# Mutating an antibody against a bacterial NTF2 family protein

The target is a bacterial nuclear transport factor 2 (NTF2) family protein: MSEAIVQKQVEAYNSRDVNQFLSYYSQTITIYQHPDELLVSGLAQMKQRYGRFFEQNPELHCEIVNRIVFGPYVIDFEKVTGTTEKCVLEAVAIYRVEAGLIQQVYFL

The starting binder is an antibody Fv: VH: QVQLVQSGAEVKKPGSSVKVSCKASGYTFGVAFDHWVRQAPGQGLEWIGVINEATGETAYNQKFKGRATITADKSTSTAYMELSSLRSEDTAVYYCARTDYLLRSSNYEKFVWGQGTLVTVSS VL: QIQLTQSPSSLSASVGDRVTITCSASSSVYSVYWYQQKPGKAPKAWIYKTSYLQSGVPSRFSGSGSGTDYTLTISSLQPEDFATYYCQQRSGSTRTFGGGTKVEIK

Folding the sequences together gives this model.
């Protein structure tokens, strides 16, 4: 179920467990800044970015404010705290889940 | 507080090369993109290229392809831009600009800018 | 490669004037970004995603547009608004700036 996988990666993110976090993503994961800026391609890039990010932000926390679920898609309005910038960061993320793994993410 | 501090002004002769540094402080290095933009006297902004701090992958404005080389050093939190085969029209202020993509942050829509480095190319 | 053409390249205006700056793209873009630059300073992010003001930008500024045609408007020009304004588009990892519009004191 698409929502369950997305929720589990949020929980792993909030525990800063990089290996558990990555386990919810496909080997061919792509992450974009909408519409067409490629940020991440593949799990190796994911591990490098999120591993370093989790290590340097021990208070990191993502709150899901609102969620839309539609078939393979989950859309989350997120509030993130605990970064070095010391402000509340907002994001909208679109996840596509296929075969029990997140295949694609778009940040708006 | 995020800051980008660039190396000092340089005077160069035509045909030589220049390497401008951009040292980052107050944020996580290795997770963002470092862009380079120049501005000739009295002229507009011109994008040179970008490096992905995490992977080392680069992209360049076609105008500078073959002359510009952008690199990053995680151990010193420093990005570099080298421009070879300098000409008088390369006289400009060179800026580094960093976009942070913390992968759940609206801050992707803005640059943090260095103070600029004047490069003067004269015979 | 997308080209951005700003118009006018410069203008003279008085405090209190309404100012409109245009940015035309050679092909359709999703949004544009606006920067303000004062002499001797690095550019500052000003408007993102066409119409959204950066933090601290006065409400007299607005942005609009879609497709190939975008504008920045200052409803009542103030002394601190005399600067050069640049539009920018983003395509994948690349960026393109417009030529700039210098707003000068009349």
């Amino acid at each position: 179920m698409s929502e369950a996988i997305v929720q589990k990666q949020v929980e792993a993110y909030n525990s800063r467990d990089v290996n558990q976090f990555l386990s919810y993503y496909s080997q061919t994961i792509t992450i974009y800044q909408h519409p067409d800026e490629l940020l991440v391609s593949g799990l190796a890039q994911m591990k490098q970015r999120y591993g370093r990010f989790f290590e340097q932000n021990p208070e990191l926390h993502c709150e899901i404010v609102n969620r839309i679920v539609f078939g393979p898609y989950v859309i989350d309005f997120e509030k993130v705290t605990g970064t070095t910038e010391k402000c509340v960061l907002e994001a909208v993320a679109i996840y596509r889940v296929e075969a029990g793994l997140i295949q694609q993410v778009y940040f708006l | 507080q995020v800051q980008l501090v660039q190396s000092g002004a340089e005077v160069k002769k035509p045909g030589s090369s220049v390497k401008v540094s951009c040292k980052a402080s107050g944020y996580t290095f290795g997770v963002a993109f470092d862009h380079w933009v120049r501005q000739a006297p009295g002229q507009g902004l011109e994008w040179i290229g970008v490096i992905n701090e995490a992977t080392g992958e680069t992209a360049y404005n076609q105008k500078f392809k073959g002359r510009a080389t952008i690199t990053a050093d995680k151990s010193t939190s420093t990005a570099y831009m080298e421009l070879s085969s300098l000409r008088s029209e390369d006289t400009a202020v060179y800026y580094c600009a960093r976009t942070d993509y913390l992968l759940r942050s609206s801050n992707y829509e803005k640059f943090v800018w260095g103070q600029g480095t004047l490069v003067t190319v004269s015979s | 490669q997308i080209q951005l053409t700003q118009s006018p390249s410069s203008l003279s205006a008085s405090v209190g004037d309404r100012v409109t700056i245009t940015c035309s793209a050679s092909s359709s873009v999703y949004s544009v970004y606006w920067y303000q630059q004062k002499p001797g300073k690095a550019p500052k992010a000003w408007i993102y995603k066409t119409s959204y003001l950066q933090s601290g930008v006065p409400s007299r500024f607005s942005g609009s547009g879609s497709g190939t045609d975008y504008t920045l408007t200052i409803s009542s020009l103030q002394p601190e608004d005399f600067a050069t304004y640049y539009c920018q588009q983003r395509s994948g990892s690349t960026r393109t700036f417009g030529g700039g519009t210098k707003v000068e004191i009349k």

Binder residues carry H: for the heavy chain or L: for the light chain, and target residues have no prefix. Numbering is sequential along each chain. Every structure and binding outcome here is a computer prediction, not a measurement.

The site includes acidic D36 and E37, hydrophobic strand residues such as L39, L89 and F107, and a helical stretch bearing Q45, R49 and F53. Each step makes one mutation in the best design so far and is compared with that design.

## Step 1: H:S105L

H:S105, in CDR-H3, rests against L89. What would you expect from leucine here?

Expect roughly unchanged binding. Leucine touches the same residue, so its extra hydrophobic bulk seems to find little new to hold. Serine stays.

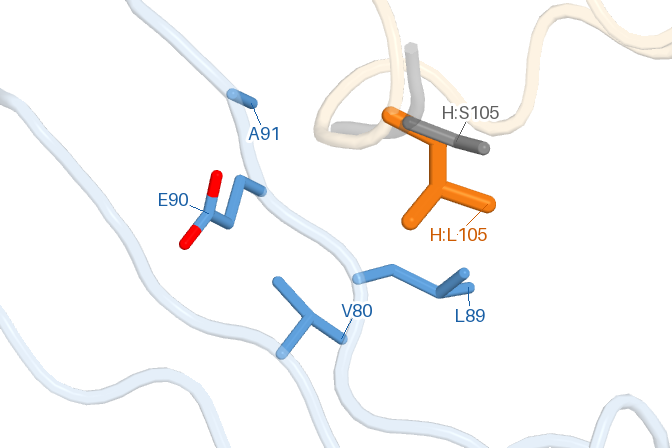
H:S105L, with the old side chain gray, the new one orange, and target residues V80, L89, E90 and A91 blue. Dashes in these pictures mark polar contacts in a single prediction; the text counts only contacts that most of the models share.

## Step 2: L:G92E

In CDR-L3, the backbone of L:G92 hydrogen-bonds to D36. Is binding increased, decreased or unchanged with glutamate?

Predicted binding is sharply decreased, and glycine stays. The variant cannot be placed reliably on the target, so its contacts are unknown. An acid near D36 and E37 may be repelled, or the loop may need glycine's flexibility.

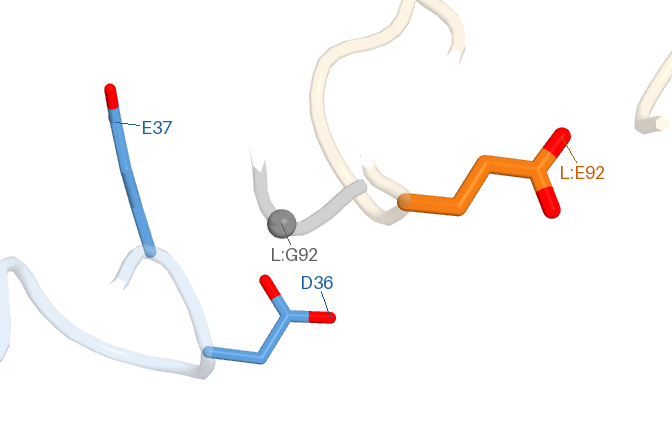
L:G92E laid onto the earlier design's pose, beside D36 and E37.

## Step 3: L:Y30T

L:Y30, in CDR-L1, lies against the loop residues H34 and P35. Is the threonine variant worth making for tighter binding?

No, it is predicted to bind worse. Threonine only grazes P35 and misses H34, probably because it lacks the ring's reach and broad surface. Tyrosine stays.

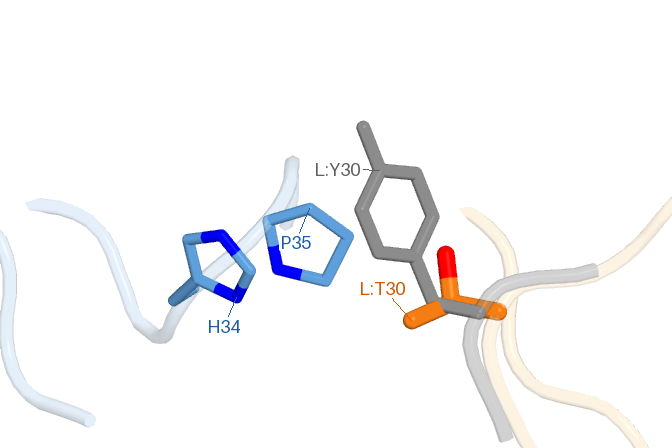
L:Y30T beside H34 and P35.

## Step 4: L:G92Y

L:G92 meets D36 through its backbone. How would tyrosine affect complex formation?

Complex formation is predicted to be disfavoured, again without a trustworthy pose, so glycine remains. Since a neutral replacement also loses ground, size or backbone shape may matter beyond charge.

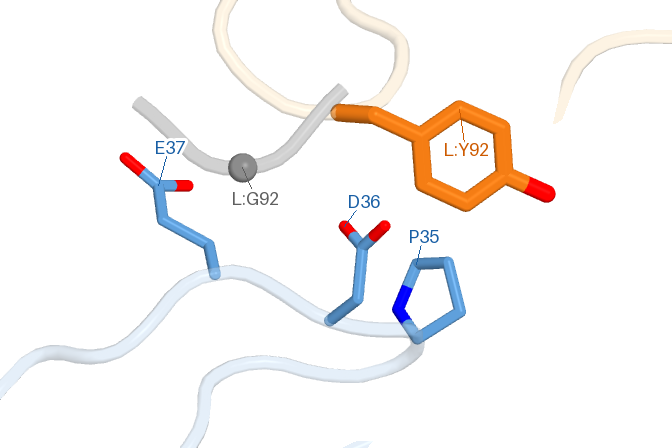
L:G92Y with P35, D36 and E37.

## Step 5: H:R104N

H:R104, in CDR-H3, forms a salt bridge with E78, hydrogen-bonds to Q9 and Y95, and touches Y13, C62, V80 and F107. Does asparagine make a gain-of-binding variant?

No, the predicted effect is neutral, and arginine stays. Asparagine holds no stable contact with the target, and H:V31, H:N52 and L:K49 lose contacts too. The contacts do not explain why this costs so little.

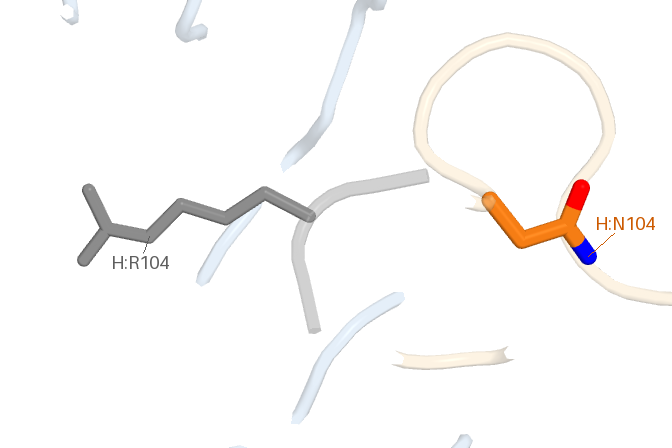
H:R104N, with the old binder laid onto the new pose and no target residue close enough to draw.

## Step 6: H:T55L

H:T55, in CDR-H2, sits against Q45. Any binding benefit from leucine?

Yes, a large predicted benefit, and H:T55L is carried forward. Leucine keeps Q45 and reaches L38, V40 and S41, plausibly because a longer nonpolar side chain fills the space between helix and strand.

The pose also shifts, which may contribute. H:F29 now lies against F53 and Q56, and the H:G30 backbone hydrogen-bonds to R49. Meanwhile, H:F29 and H:V31 let go of R52, and H:N52 loses its bond to R49.

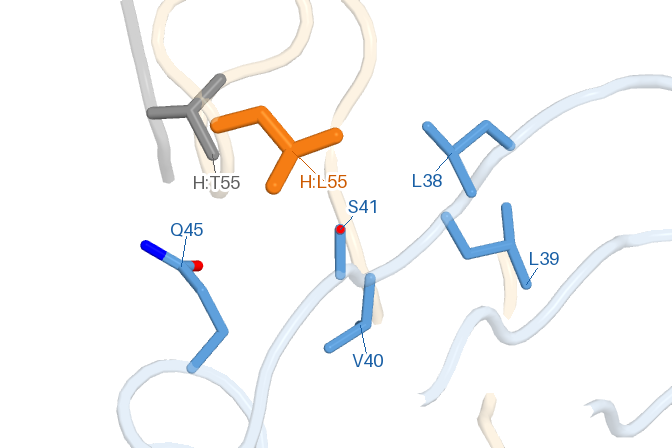
H:T55L near L38, V40, S41 and Q45, with the old binder laid onto the new pose.

## Step 7: L:S91D

L:S91, in CDR-L3, just brushes D36. What would you expect from aspartate?

Expect weaker binding. The new carboxylate sits close to D36, and repulsion between like charges is the likely cause. Serine stays.

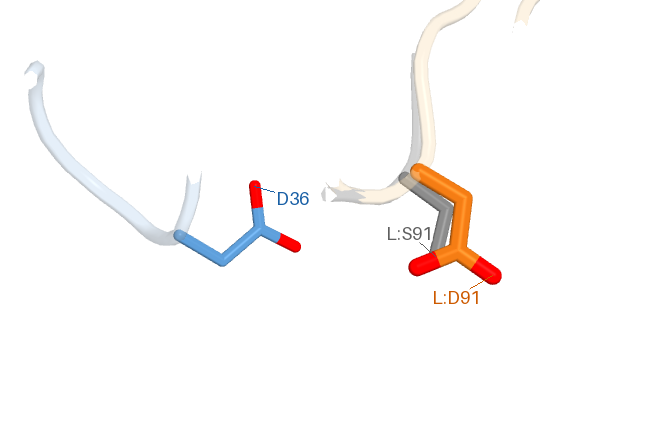
L:S91D beside D36.

## Step 8: H:L103W

H:L103, in CDR-H3, nestles among L39, V40, Y50 and F107. Does tryptophan increase binding, decrease it or leave it unchanged?

It decreases predicted binding, so leucine stays. Tryptophan keeps Y50 and F107, adds a hydrogen bond to Y50, and trades L39 and V40 for I31 and R49. The bulky ring may fit this hydrophobic patch less well despite its new partners.

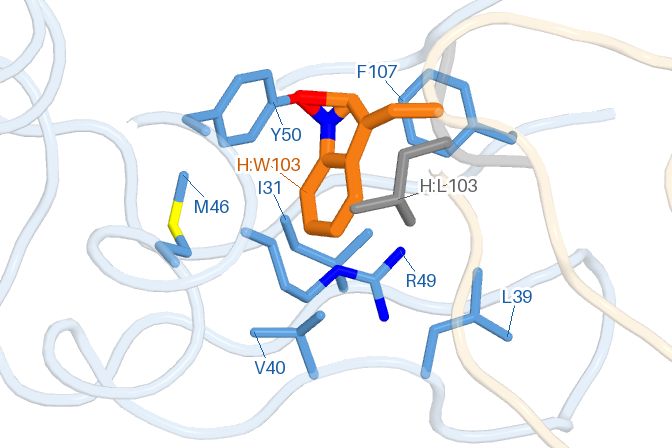
H:L103W among I31, L39, V40, R49, Y50 and F107.

## Step 9: H:F33L

H:F33, in CDR-H1, presses against E37 and L39. Is the leucine variant worth synthesizing?

No, it is predicted to bind far worse, and phenylalanine stays. Leucine loses L39 and scarcely reaches E37, while H:Y101 loses its contacts with Q33 and E37. The ring may both cover L39 and brace CDR-H3.

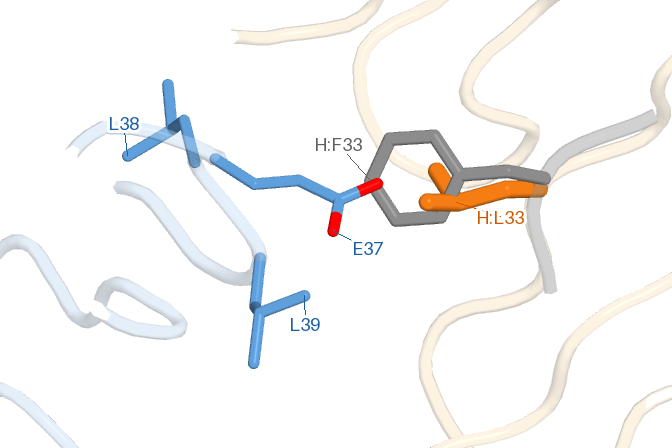
H:F33L beside E37, L38 and L39.

## Step 10: H:R104H

H:R104 still pairs with E78, bonds to Q9 and Y95, and touches Y13, V80 and F107. What does histidine do to complex formation?

The complex is predicted to be less favoured, so arginine remains. Histidine hydrogen-bonds to Q9 and E78 and touches Y13 and C62, but loses the salt bridge, Y95, V80 and F107. Neighbouring H:L103 also comes away from L39 and V40. Holding a shorter side chain in this polar pocket may pull the loop out of place.

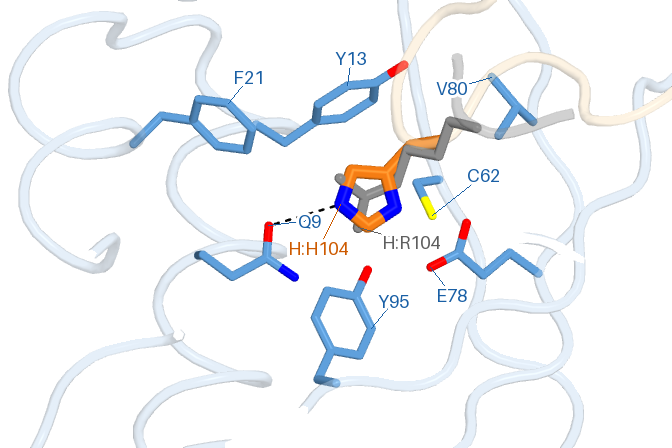
H:R104H among Q9, Y13, C62, E78, V80 and Y95.

## Step 11: H:A54D

H:A54, in CDR-H2, hydrogen-bonds to Q45 through its backbone. Should the aspartate variant count as a gain of binding?

Yes, it gains predicted binding, and H:A54D joins H:T55L in the best design so far. Aspartate lies against Q45, hydrogen-bonds to it, and forms a salt bridge with R49. Pairing opposite charges probably accounts for the gain.

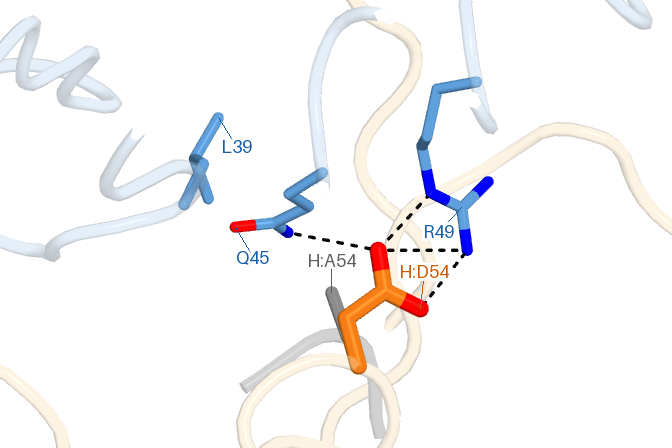
H:A54D with L39, Q45 and R49.

## Step 12: H:R104M

H:R104 retains its polar links to Q9, E78 and Y95, alongside Y13, V80 and F107. Any benefit from methionine?

Neither benefit nor harm is predicted, and arginine stays. Methionine settles against F53 and L89 instead, and the H:L103 backbone gains a hydrogen bond to Y50. The new hydrophobic contact seems to offset whatever leaving the pocket costs.

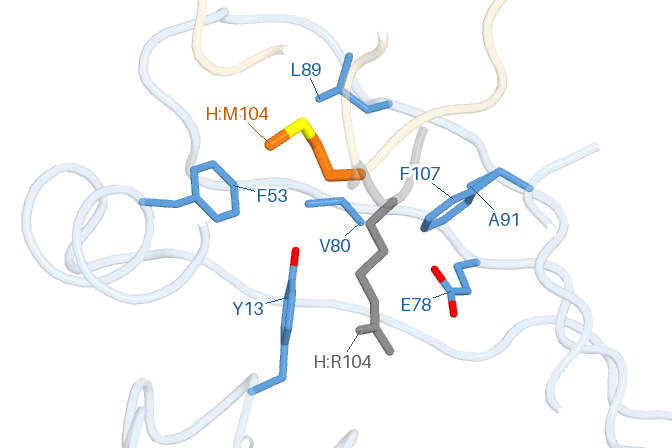
H:R104M with Y13, F53, E78, V80, L89 and F107.

## Step 13: H:F29P

In CDR-H1, H:F29 touches F53 and Q56 while its backbone hydrogen-bonds to R49. What would you expect from proline?

Expect about the same binding. Proline keeps the backbone bond but gives up F53 and Q56, suggesting that the aromatic ring adds little here. With no gain, phenylalanine stays.

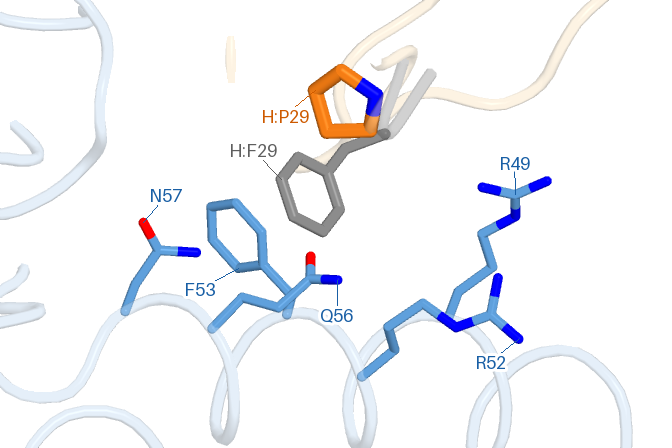
H:F29P near R49, R52, F53, Q56 and N57.

## Step 14: H:R104Y

H:R104 sits among Y13, V80 and F107, linked to Q9, E78 and Y95. With tyrosine, is binding increased, decreased or unchanged?

Predicted binding is increased, and H:R104Y is carried forward. Like methionine, tyrosine lies against F53 and L89, but it also reaches T83 and E85, and H:S105 gains contact with L89. As with methionine, the H:L103 backbone bonds to Y50 and H:S106 bonds to the V92 backbone. The ring's wider coverage is therefore a likelier reason for the gain than those shared bonds.

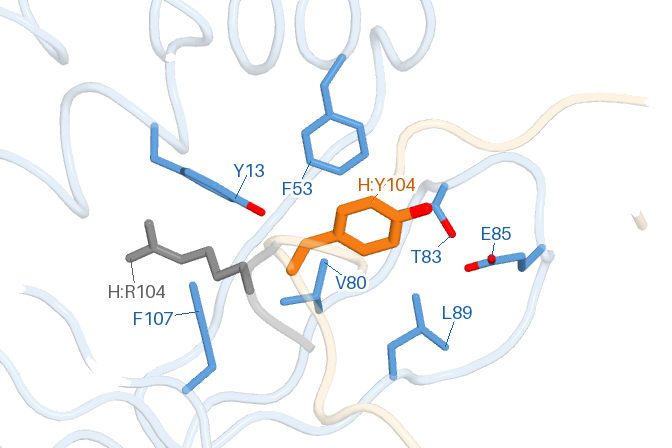
H:R104Y with F53, T83, E85 and L89 among the surrounding target residues.

## Step 15: H:F33R

H:F33 rests on L39. Is the arginine variant worth making for tighter binding?

No, it is predicted to bind far worse, and phenylalanine stays. Arginine forms a salt bridge with E37 and a hydrogen bond to the L38 backbone, but leaves L39. CDR-H3 also loses contacts from H:L103 to F107, H:S105 to L89 and H:N107 to Q33. As with leucine, removing the ring seems to unsettle that loop, and the polar bonds apparently cannot compensate.

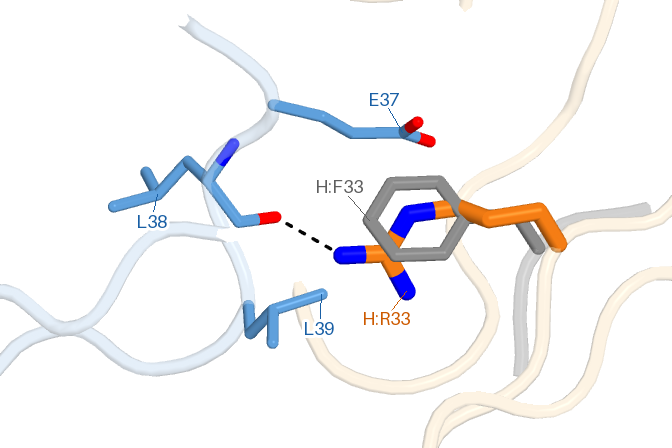
H:F33R beside E37, L38 and L39.

## H:A54D, H:T55L and H:R104Y together

The best design overall carries these three mutations: VH: QVQLVQSGAEVKKPGSSVKVSCKASGYTFGVAFDHWVRQAPGQGLEWIGVINEDLGETAYNQKFKGRATITADKSTSTAYMELSSLRSEDTAVYYCARTDYLLYSSNYEKFVWGQGTLVTVSS VL: QIQLTQSPSSLSASVGDRVTITCSASSSVYSVYWYQQKPGKAPKAWIYKTSYLQSGVPSRFSGSGSGTDYTLTISSLQPEDFATYYCQQRSGSTRTFGGGTKVEIK

It is predicted to bind far better than the starting antibody, and its interface is modelled with confidence.

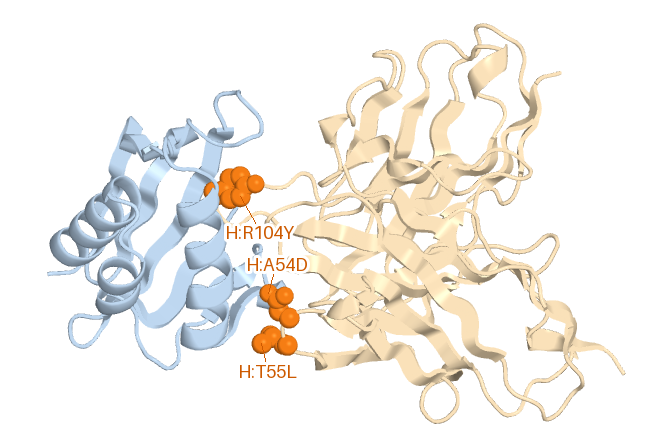
The whole final complex, with the target pale blue, the binder pale orange and the side chains that differ from the start as orange spheres.

## What this target wants from a binder

The predictions favour a hydrophobic centre, with phenylalanine at H:33 over L39 and leucine at H:103 against V40, Y50 and F107. In CDR-H2, they favour leucine at H:55 beside S41 and Q45, and aspartate at H:54 facing R49. Tyrosine suits both H:104, where it spans F53, T83, E85 and L89, and L:30, where it covers P35. H:29 and H:105 look more forgiving, though each is tested with only one replacement.

The predictions argue against acids at L:91 or L:92, near D36 and E37, and favour keeping glycine at L:92. They also discourage removing the rings at H:33 and L:30, enlarging H:103 to tryptophan, or placing histidine at H:104. A new salt bridge appears to help when it adds to a well-fitted interface, but not when it displaces the hydrophobic contacts at its centre.